User: The target is a DUF4253 domain-containing protein from Cyanophyceae.

Target sequence: MMKHMDLNQAFNQIRTLGTNGINCDVTTENIIERLSTWSKNFEFDVLEIDYATVKLAFKTMPKELRKFCEEVYEFCPDTIDQGYGCLMDLIEIAEAHGQQIPPENLELMEGLDPDSDDFGLEVMQRDLLRTKTLTLWWD

Starting nanobody, numbered sequentially: EVQLVESGGGLVQPGGSLRLSCVGSGRTSRIKAMGWYRQAPGQEPEFLARIDRTGSAEYADSVKGRFTISRDLAKSTVYLQMDYLKPEDTAVYYCNALFRVGNLEAWGQGTQVTVSS

Computed backbone of the complex, before any changes:
Amino acid sequence: MMKHMDLNQAFNQIRTLGTNGINCDVTTENIIERLSTWSKNFEFDVLEIDYATVKLAFKTMPKELRKFCEEVYEFCPDTIDQGYGCLMDLIEIAEAHGQQIPPENLELMEGLDPDSDDFGLEVMQRDLLRTKTLTLWWD
Amino acid sequence: EVQLVESGGGLVQPGGSLRLSCVGSGRTSRIKAMGWYRQAPGQEPEFLARIDRTGSAEYADSVKGRFTISRDLAKSTVYLQMDYLKPEDTAVYYCNALFRVGNLEAWGQGTQVTVSS
């Protein structure tokens, strides 16, 4: 909270844990290289690191956010395929168990066609702007 | 489709111990944390514990020091070790999964724990 992990500290922790996306052919060094490349284009802190997860907090947003989201999808397919692109499925599961759906989920989907090919990317863009965070996972 | 199956419930004497298991299957990459709730007849569900993928655990005050949540690093499996059980711990215990997007959840079918002489 008082100080975020600087980039070199984050890279050391990623190496120590061996954070990777082996299920998606993403190595520990691929993750470090991608974060290093992103750090040349926008400012962020690393908030969380585990075996197959990295969470970022944006200080500045990428200038071409839609293209950035496409990069995220290519690098971390589960963000769309098991995350933002599946929002309707997740809502159905939660409703079947009686959860009152948090209203921000409806806002993320407002005006979007859930069957469109880019539904997940649109939802991702909206959520990144709202939360100023991005979680990557490869398990 | 994510499925959660609890096991390990049963009858135990006061002061005894029990270990519950919850096995997640299906698209478990959708899950960011797993946890336990319980519900006694006529009562509201009560949060007990949750553990995320980093191993960071959170507990309700009512069970701190008696219950321990843990996870199997190789599987989507979590455990609840319950020590010093009291009759008041009698309830159906439910496994819960918190999804990575939307703060949306899934639940298991529950396992009965009965603490009685």
């Amino acid at each position: 909270m008082m100080k975020h992990m600087d980039l070199n500290q984050a890279f050391n922790q990623i190496r120590t844990l061996g954070t990777n996306g082996i299920n998606c052919d993403v190595t520990t060094e691929n993750i470090i290289e991608r974060l290093s490349t992103w750090s040349k284009n926008f400012e962020f802190d690393v908030l969380e690191i585990d075996y197959a997860t990295v969470k970022l907090a944006f200080k500045t947003m990428p200038k071409e956010l839609r293209k950035f989201c496409e990069e995220v999808y290519e690098f971390c397919p589960d963000t769309i395929d098991q995350g933002y692109g599946c929002l309707m499925d997740l809502i159905e599961i939660a409703e079947a168990h009686g959860q009152q759906i948090p209203p921000e989920n409806l806002e993320l989907m407002e005006g979007l066609d859930p069957d469109s090919d880019d539904f997940g990317l649109e939802v991702m863009q909206r959520d990144l702007l709202r939360t100023k965070t991005l979680t990557l996972w490869w398990d | 489709e994510v499925q959660l199956v609890e096991s390990g419930g049963g009858l135990v004497q006061p002061g005894g111990s029990l270990r519950l298991s919850c096995v997640g299957s299906g698209r478990t990459s959708r899950i960011k944390a797993m946890g336990w709730y319980r519900q006694a007849p006529g009562q509201e569900p009560e949060f007990l514990a949750r553990i995320d993928r980093t191993g960071s655990a959170e507990y309700a005050d009512s069970v701190k020091g008696r219950f321990t949540i843990s996870r199997d690093l190789a599987k989507s499996t979590v455990y609840l070790q319950m020590d010093y059980l009291k009759p008041e711990d009698t309830a159906v215990y439910y496994c819960n999964a918190l999804f990575r997007v939307g703060n949306l959840e899934a639940w298991g079918q529950g396992t009965q724990v009965t603490v009685s002489s």

Reply: All structures and outcomes here are computed by a structural model, so they are plausible but untested by experiment.

User: The first round makes Arg100Asn and Val101Thr in the binder's CDR3. What happens?

Reply: Predicted affinity falls sharply. In the starting design, our template, Arg100 lies against target Trp137 and forms a salt bridge with Asp139, while Val101 rests on target Gly83 and Tyr84. The variant has no reliable binding pose. Shortening the arginine or making the valine polar could each be responsible.

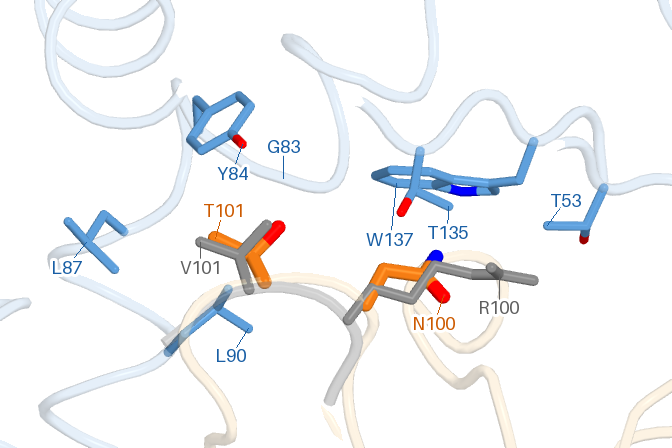
Arg100Asn and Val101Thr near target Gly83, Tyr84 and Trp137, with old side chains gray, new ones orange and target residues blue. Each close-up shows one of several predicted models, with close polar atoms joined by dashes; the text follows the consensus of the predictions, so the two can differ.

User: What about Thr54Gly and Ala57Ile in CDR2?

Reply: Predicted affinity holds about level, so the template stays. Thr54 touches target Asp50, and glycine substitutes a backbone hydrogen bond to that residue. Binder position 57 makes no lasting contact as either alanine or isoleucine.

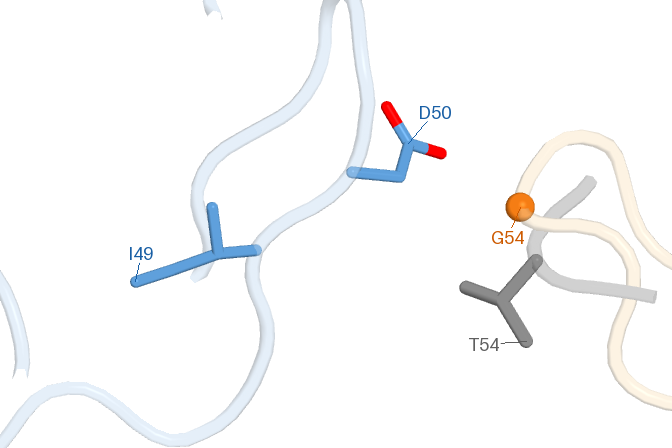
Thr54Gly beside target Ile49 and Asp50.

User: And Phe99Val with Arg100Met?

Reply: There is a large fall in predicted affinity. Binder Phe99 covers target Leu90 and Ile93, a hydrophobic helix surface that valine may be too short to reach. Methionine also removes the charge facing target Asp139. The model cannot place this variant with confidence, and the two effects can't be separated.

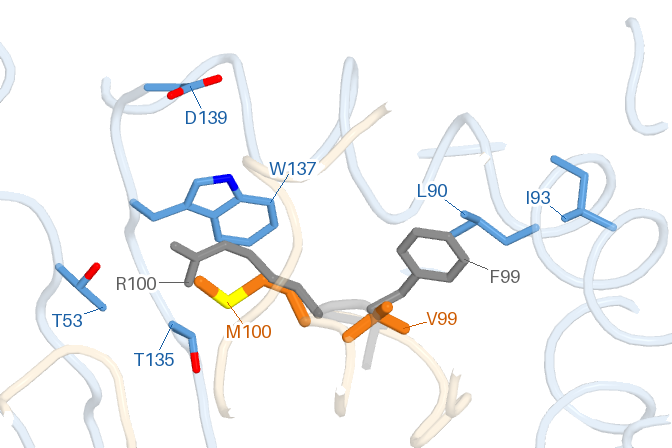
Phe99Val and Arg100Met near target Leu90, Ile93, Trp137 and Asp139.

User: Next come Ser29Glu in CDR1, Thr54Gly and CDR3's Leu104Ile.

Reply: Predicted affinity hardly moves, and none is kept. Binder Leu104 nestles among target Leu90, Ile91, Ala94 and Ile101, whereas isoleucine retains just Leu90 and Ile91. Position 29 trades a backbone hydrogen bond with target Trp137 for contact with Gln82, and Gly54 only grazes the target.

Elsewhere, binder Val2 reaches target Ile93 and binder Arg53 bonds to Tyr51 through the backbone, while binder Asn103 and Trp107 lose their contacts. Gains and losses may roughly cancel.

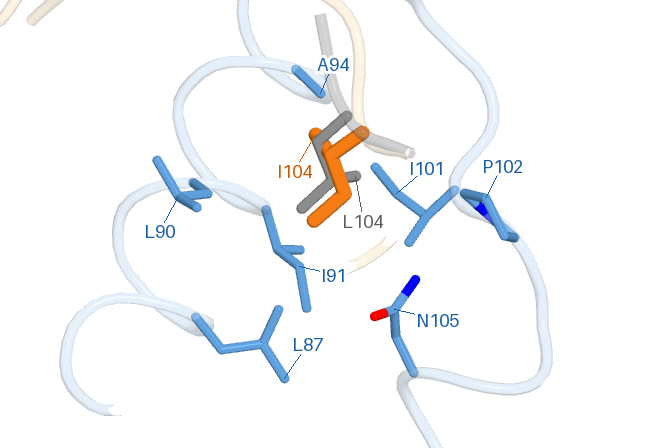
Leu104Ile among target Leu90, Ile91, Ala94 and Ile101.

User: How do Phe99Leu and Arg100Leu fare?

Reply: Predicted affinity falls, and the pose becomes uncertain. Leucine is hydrophobic, but it lacks the broad ring that Phe99 lays on target Leu90 and Ile93. At position 100 it offers no polar group to target Trp137 or Asp139. Either loss might matter.

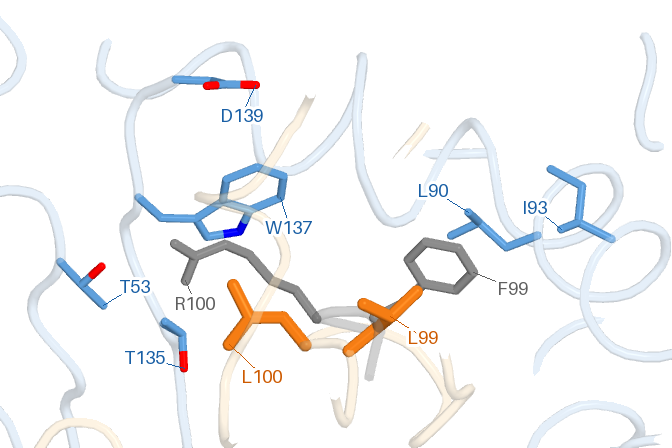
Phe99Leu and Arg100Leu facing target Leu90, Ile93, Trp137 and Asp139.

User: What do Gly102Gln and Glu105Tyr do, further along CDR3?

Reply: They bring a steep fall in predicted affinity. Both original residues make backbone hydrogen bonds, binder Gly102 to target Asn105 and binder Glu105 to target Gln99. No dependable pose emerges afterward. Glycine may allow a tight fit or a turn that glutamine cannot, though the bulky tyrosine could also interfere.

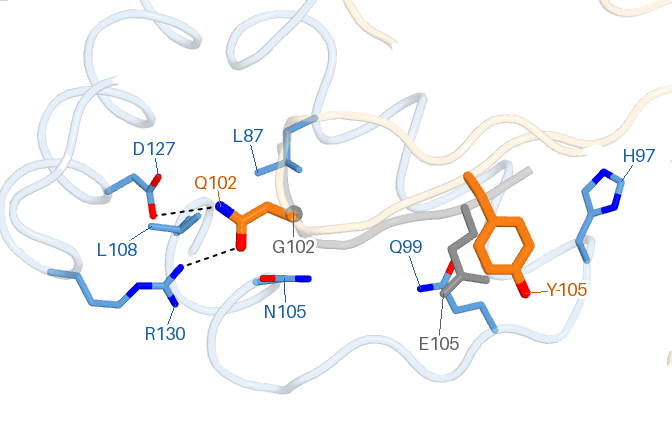
Gly102Gln and Glu105Tyr near target His97, Gln99 and Asn105.

User: Suppose the binder takes Leu104Glu and Glu105Lys.

Reply: Predicted affinity falls a long way, with no convincing pose. Glutamate would put a charge where Leu104 sits in the target's hydrophobic pocket, and stripping water from a carboxylate is costly. That is a likely cause, but the charge reversal at binder position 105 may contribute.

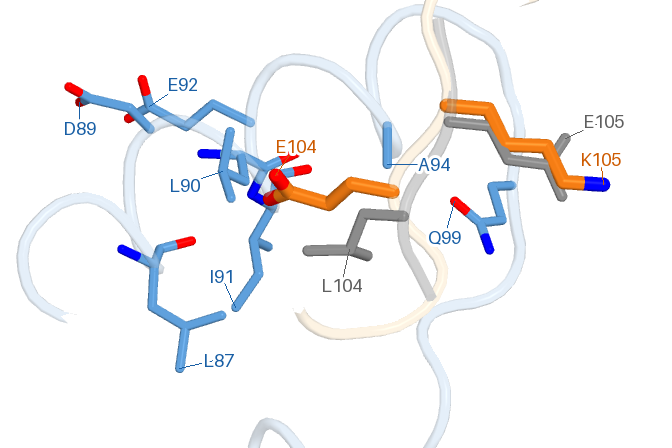
Leu104Glu and Glu105Lys laid onto the template's pose, near target Leu90, Ile91, Ala94 and Gln99.

User: And Arg27Leu in CDR1, together with Arg100Gly?

Reply: Again predicted affinity falls heavily. Binder Arg27 only brushes target Gln82, whereas Arg100 engages Trp137 and Asp139. Glycine removes that side chain altogether and may loosen the loop, making it the likelier reason the model finds no settled pose.

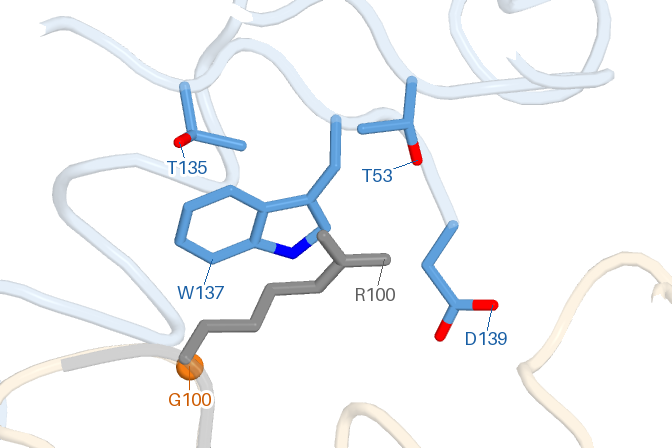
Arg100Gly near target Trp137 and Asp139.

User: What follows from Val101Ala and Leu104Asp?

Reply: A large fall in predicted affinity follows, and the binder can't be reliably positioned. Alanine offers less surface to target Gly83 and Tyr84, while aspartate brings a charge to the pocket around target Leu90 and Ile91. Both acids tried at position 104 have now fared badly, though each came with a second replacement.

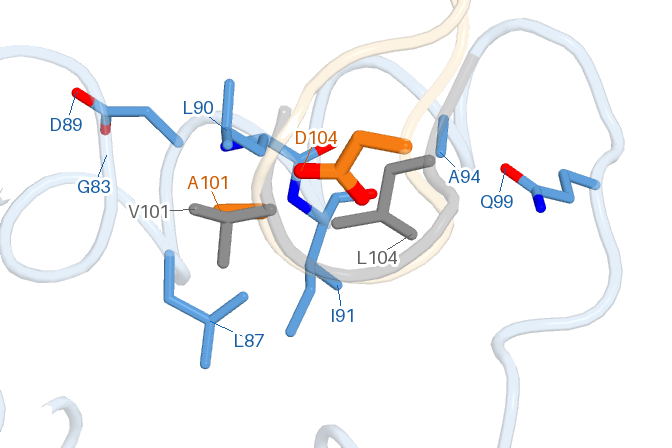
Val101Ala and Leu104Asp laid onto the template's pose, near target Gly83, Leu90, Ile91 and Ala94.

User: What does Thr54Gly do alone?

Reply: It leaves predicted affinity essentially unchanged, and we still have the starting template. A backbone hydrogen bond again replaces threonine's contact with target Asp50, while binder Ser29 loses its bond to target Trp137. The threonine side chain seems dispensable.

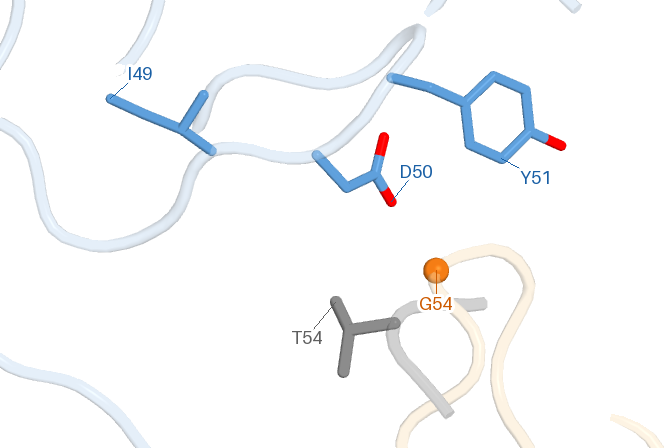
Thr54Gly next to target Ile49, Asp50 and Tyr51.

User: How about Arg27Leu with Glu105Gln?

Reply: Predicted affinity rises, and this becomes the template. Binder Gln105 keeps the backbone bond to target Gln99, and Leu27 makes no steady contact, so the benefit may be indirect.

Binder Val2 now meets target Ile93, binder Thr28 hydrogen-bonds to Gln82, and binder Ala106 touches His97. Meanwhile binder Arg30 gives up its hydrogen bond to target Gln82, its contact with Cys86 and its salt bridge with Asp89. This round alone can't say which replacement helps.

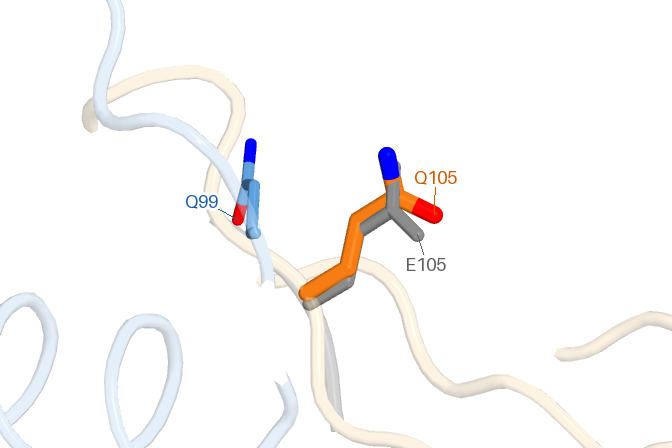
Glu105Gln beside target Gln99.

User: What if Leu27Arg restores the arginine, leaving Gln105 in place?

Reply: Predicted affinity falls, so Leu27 stays. Arginine again only skims target Gln82. Binder Arg30 recovers its bond to target Gln82 and its contact with Cys86, but binder Val2, Thr28 and Thr54 lose their contacts with Ile93, Gln82 and Asp50, respectively. This single replacement shows that leucine is favored here, perhaps because of how it arranges CDR1 and its neighbors.

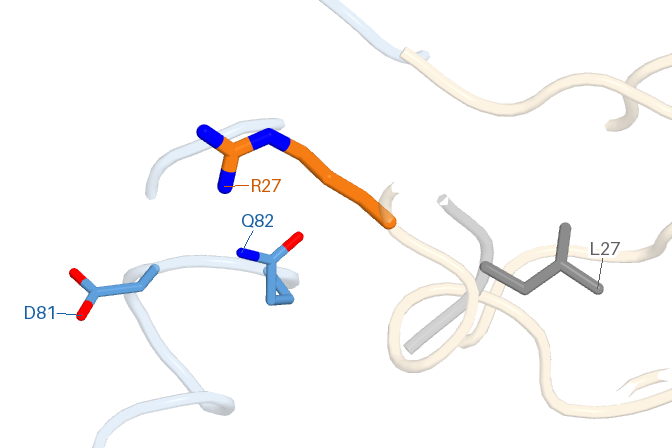
Leu27Arg near target Asp81 and Gln82, with the old binder laid onto the new pose.

User: Back in CDR2, what does Arg53Tyr give?

Reply: Predicted affinity is about the same, and the replacement isn't adopted. Binder Arg53 forms a salt bridge with target Asp139. Tyrosine instead hydrogen-bonds to target Asp50 and Thr53 and lies against them, Ala52 and Asp139. The wider contact may simply offset the lost charge pair.

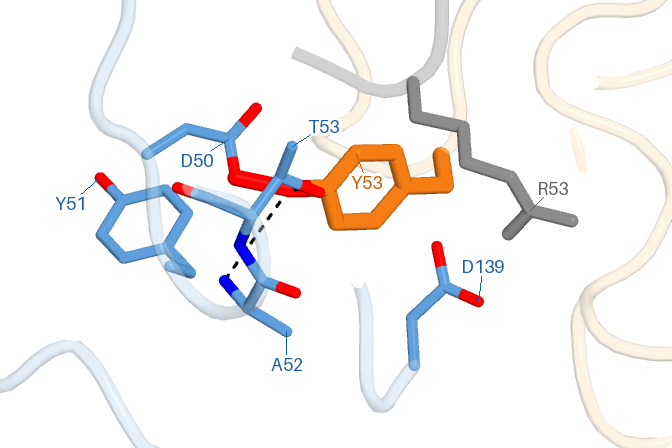
Arg53Tyr among target Asp50, Ala52, Thr53 and Asp139.

User: And Asn103Val in CDR3?

Reply: This one replacement makes predicted affinity fall sharply, leaving no trustworthy pose. Binder Asn103 has a backbone hydrogen bond to target Gln99, but that bond disappeared in round four with little overall effect, so contacts don't explain the result. Asparagine readily adopts turn conformations that beta-branched valine resists, so the loop's shape may suffer.

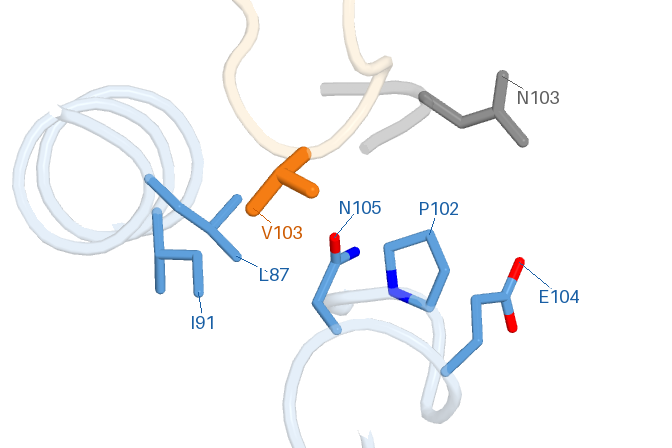
Asn103Val laid onto the template's pose, near target Pro102, Glu104 and Asn105.

User: What happens with Arg30Met in CDR1?

Reply: There is no real change in predicted affinity, so the template stands. Its Arg30 rests on target Gln82, and methionine extends that contact to Cys86 and Leu90. Binder Ser29 also reaches target Gln82, but binder Thr28 loses its hydrogen bond there and binder Ala106 leaves target His97.

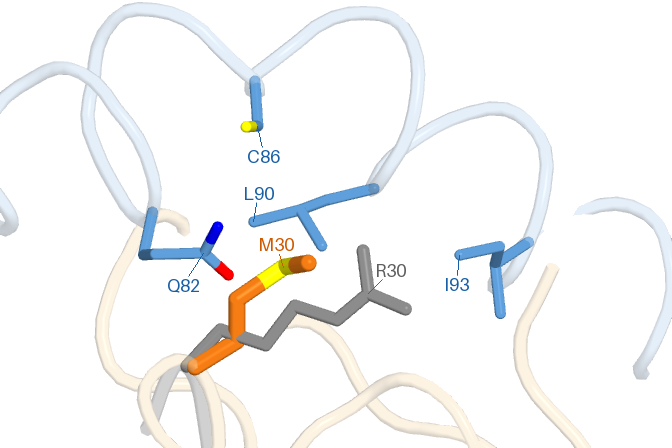
Arg30Met near target Gln82, Cys86, Leu90 and Ile93.

User: And Arg30Leu at the same position?

Reply: With leucine, predicted affinity rises, giving a new template. It too spreads from target Gln82 onto Cys86 and Leu90. Binder Arg100 gains packing and a hydrogen bond with target Gln82, while binder Thr28 loses its bond to that residue and binder Ser29 loses those to Asp78 and Trp137.

Methionine reaches the same target residues, so hydrophobic contact alone doesn't explain the gain. Leucine may fit more snugly or give up less flexibility on binding.

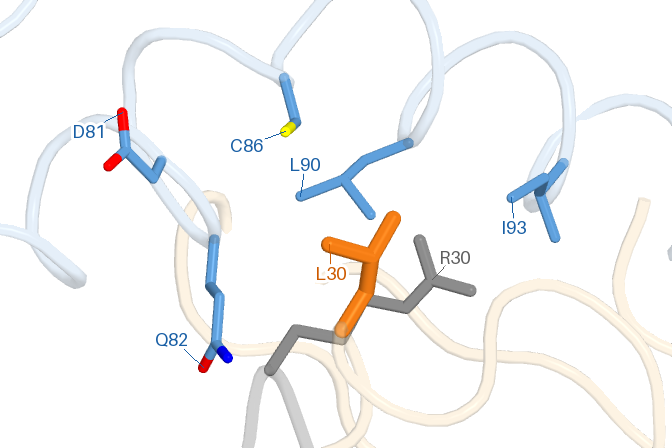
Arg30Leu against target Gln82, Cys86 and Leu90.

User: What comes of Ser29Glu, Arg100His and Gln105Glu together?

Reply: Predicted affinity rises, and all three enter the template. Binder His100 lies against target Trp137 and hydrogen-bonds to it, giving up arginine's contacts with Gln82 and the salt bridge with Asp139. Binder position 29 scarcely meets target Gln82 before or after, and binder Glu105 keeps the backbone bond to target Gln99.

The salt bridge is evidently not essential in this design. A compact polar ring may suit the tryptophan, but histidine can't be credited apart from the other two replacements.

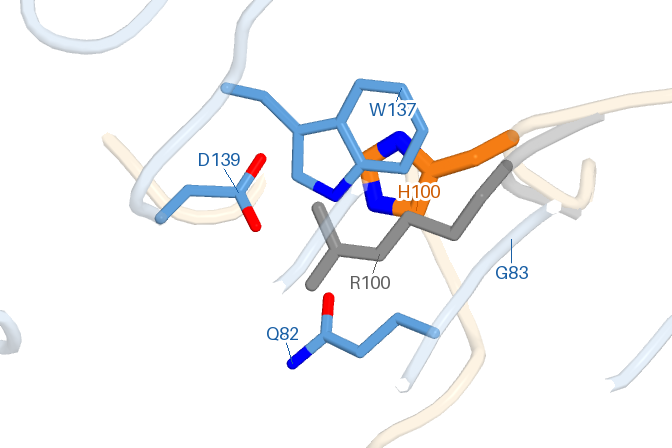
Arg100His near target Gln82, Trp137 and Asp139.

User: What about Leu30Gln, Phe99Leu and Glu105Gln?

Reply: Predicted affinity falls steeply, and the model no longer settles on a pose. Binder Leu30 and Phe99 both cover target Leu90, so making one polar and the other smaller may weaken a shared hydrophobic patch. Gln105 is a less likely cause, since earlier templates carry it with the backbone bond intact.

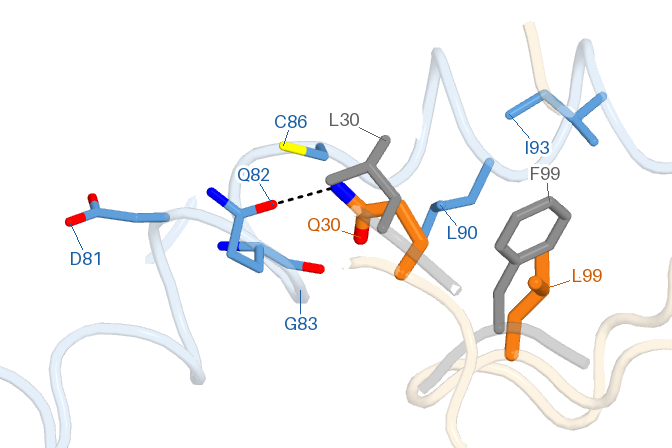
Leu30Gln and Phe99Leu near target Gln82, Cys86, Leu90 and Ile93.

User: Which design is best overall?

Reply: It is the template from round seventeen, whose predicted affinity is far above the starting design's and whose modelled interface is confident. It carries Arg27Leu, Ser29Glu, Arg30Leu and Arg100His, with position 105 back at glutamate.

Final sequence: EVQLVESGGGLVQPGGSLRLSCVGSGLTELIKAMGWYRQAPGQEPEFLARIDRTGSAEYADSVKGRFTISRDLAKSTVYLQMDYLKPEDTAVYYCNALFHVGNLEAWGQGTQVTVSS

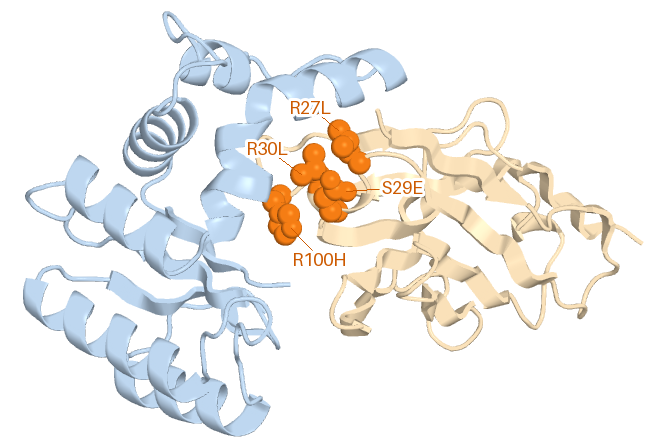
The final complex, with the target pale blue, the binder pale orange and side chains that differ from the start as orange spheres.

User: So what does this target want from a binder?

Reply: The predictions favor hydrophobic cover for the target's helical surface around Leu90, Ile91, Ile93 and Ala94. Binder Leu30, Phe99 and Leu104 supply it, with Val101 on target Gly83 and Tyr84, and framework Val2 on Ile93. Isoleucine appears tolerated at 104. Leu30 and Leu27 each beat arginine in a direct comparison, although Leu27 seems to act indirectly.

At binder position 100, the favored designs have a side chain that can both lie against target Trp137 and form hydrogen bonds, with histidine in the best and arginine before it. Binder Gly102, Asn103 and Glu105 make backbone bonds to target Asn105 and Gln99, so preserving the loop's shape looks important, while either glutamate or glutamine serves at 105. CDR2 is more permissive, accepting Tyr53 or Gly54 without a predicted gain.

The clearest thing to avoid is valine at binder position 103. The predictions also lean against acids at 104, smaller side chains at 99, alanine or threonine at 101, glutamine at 30 or 102, tyrosine or lysine at 105, and glycine, asparagine, leucine or methionine at 100, though these were tried only in combination.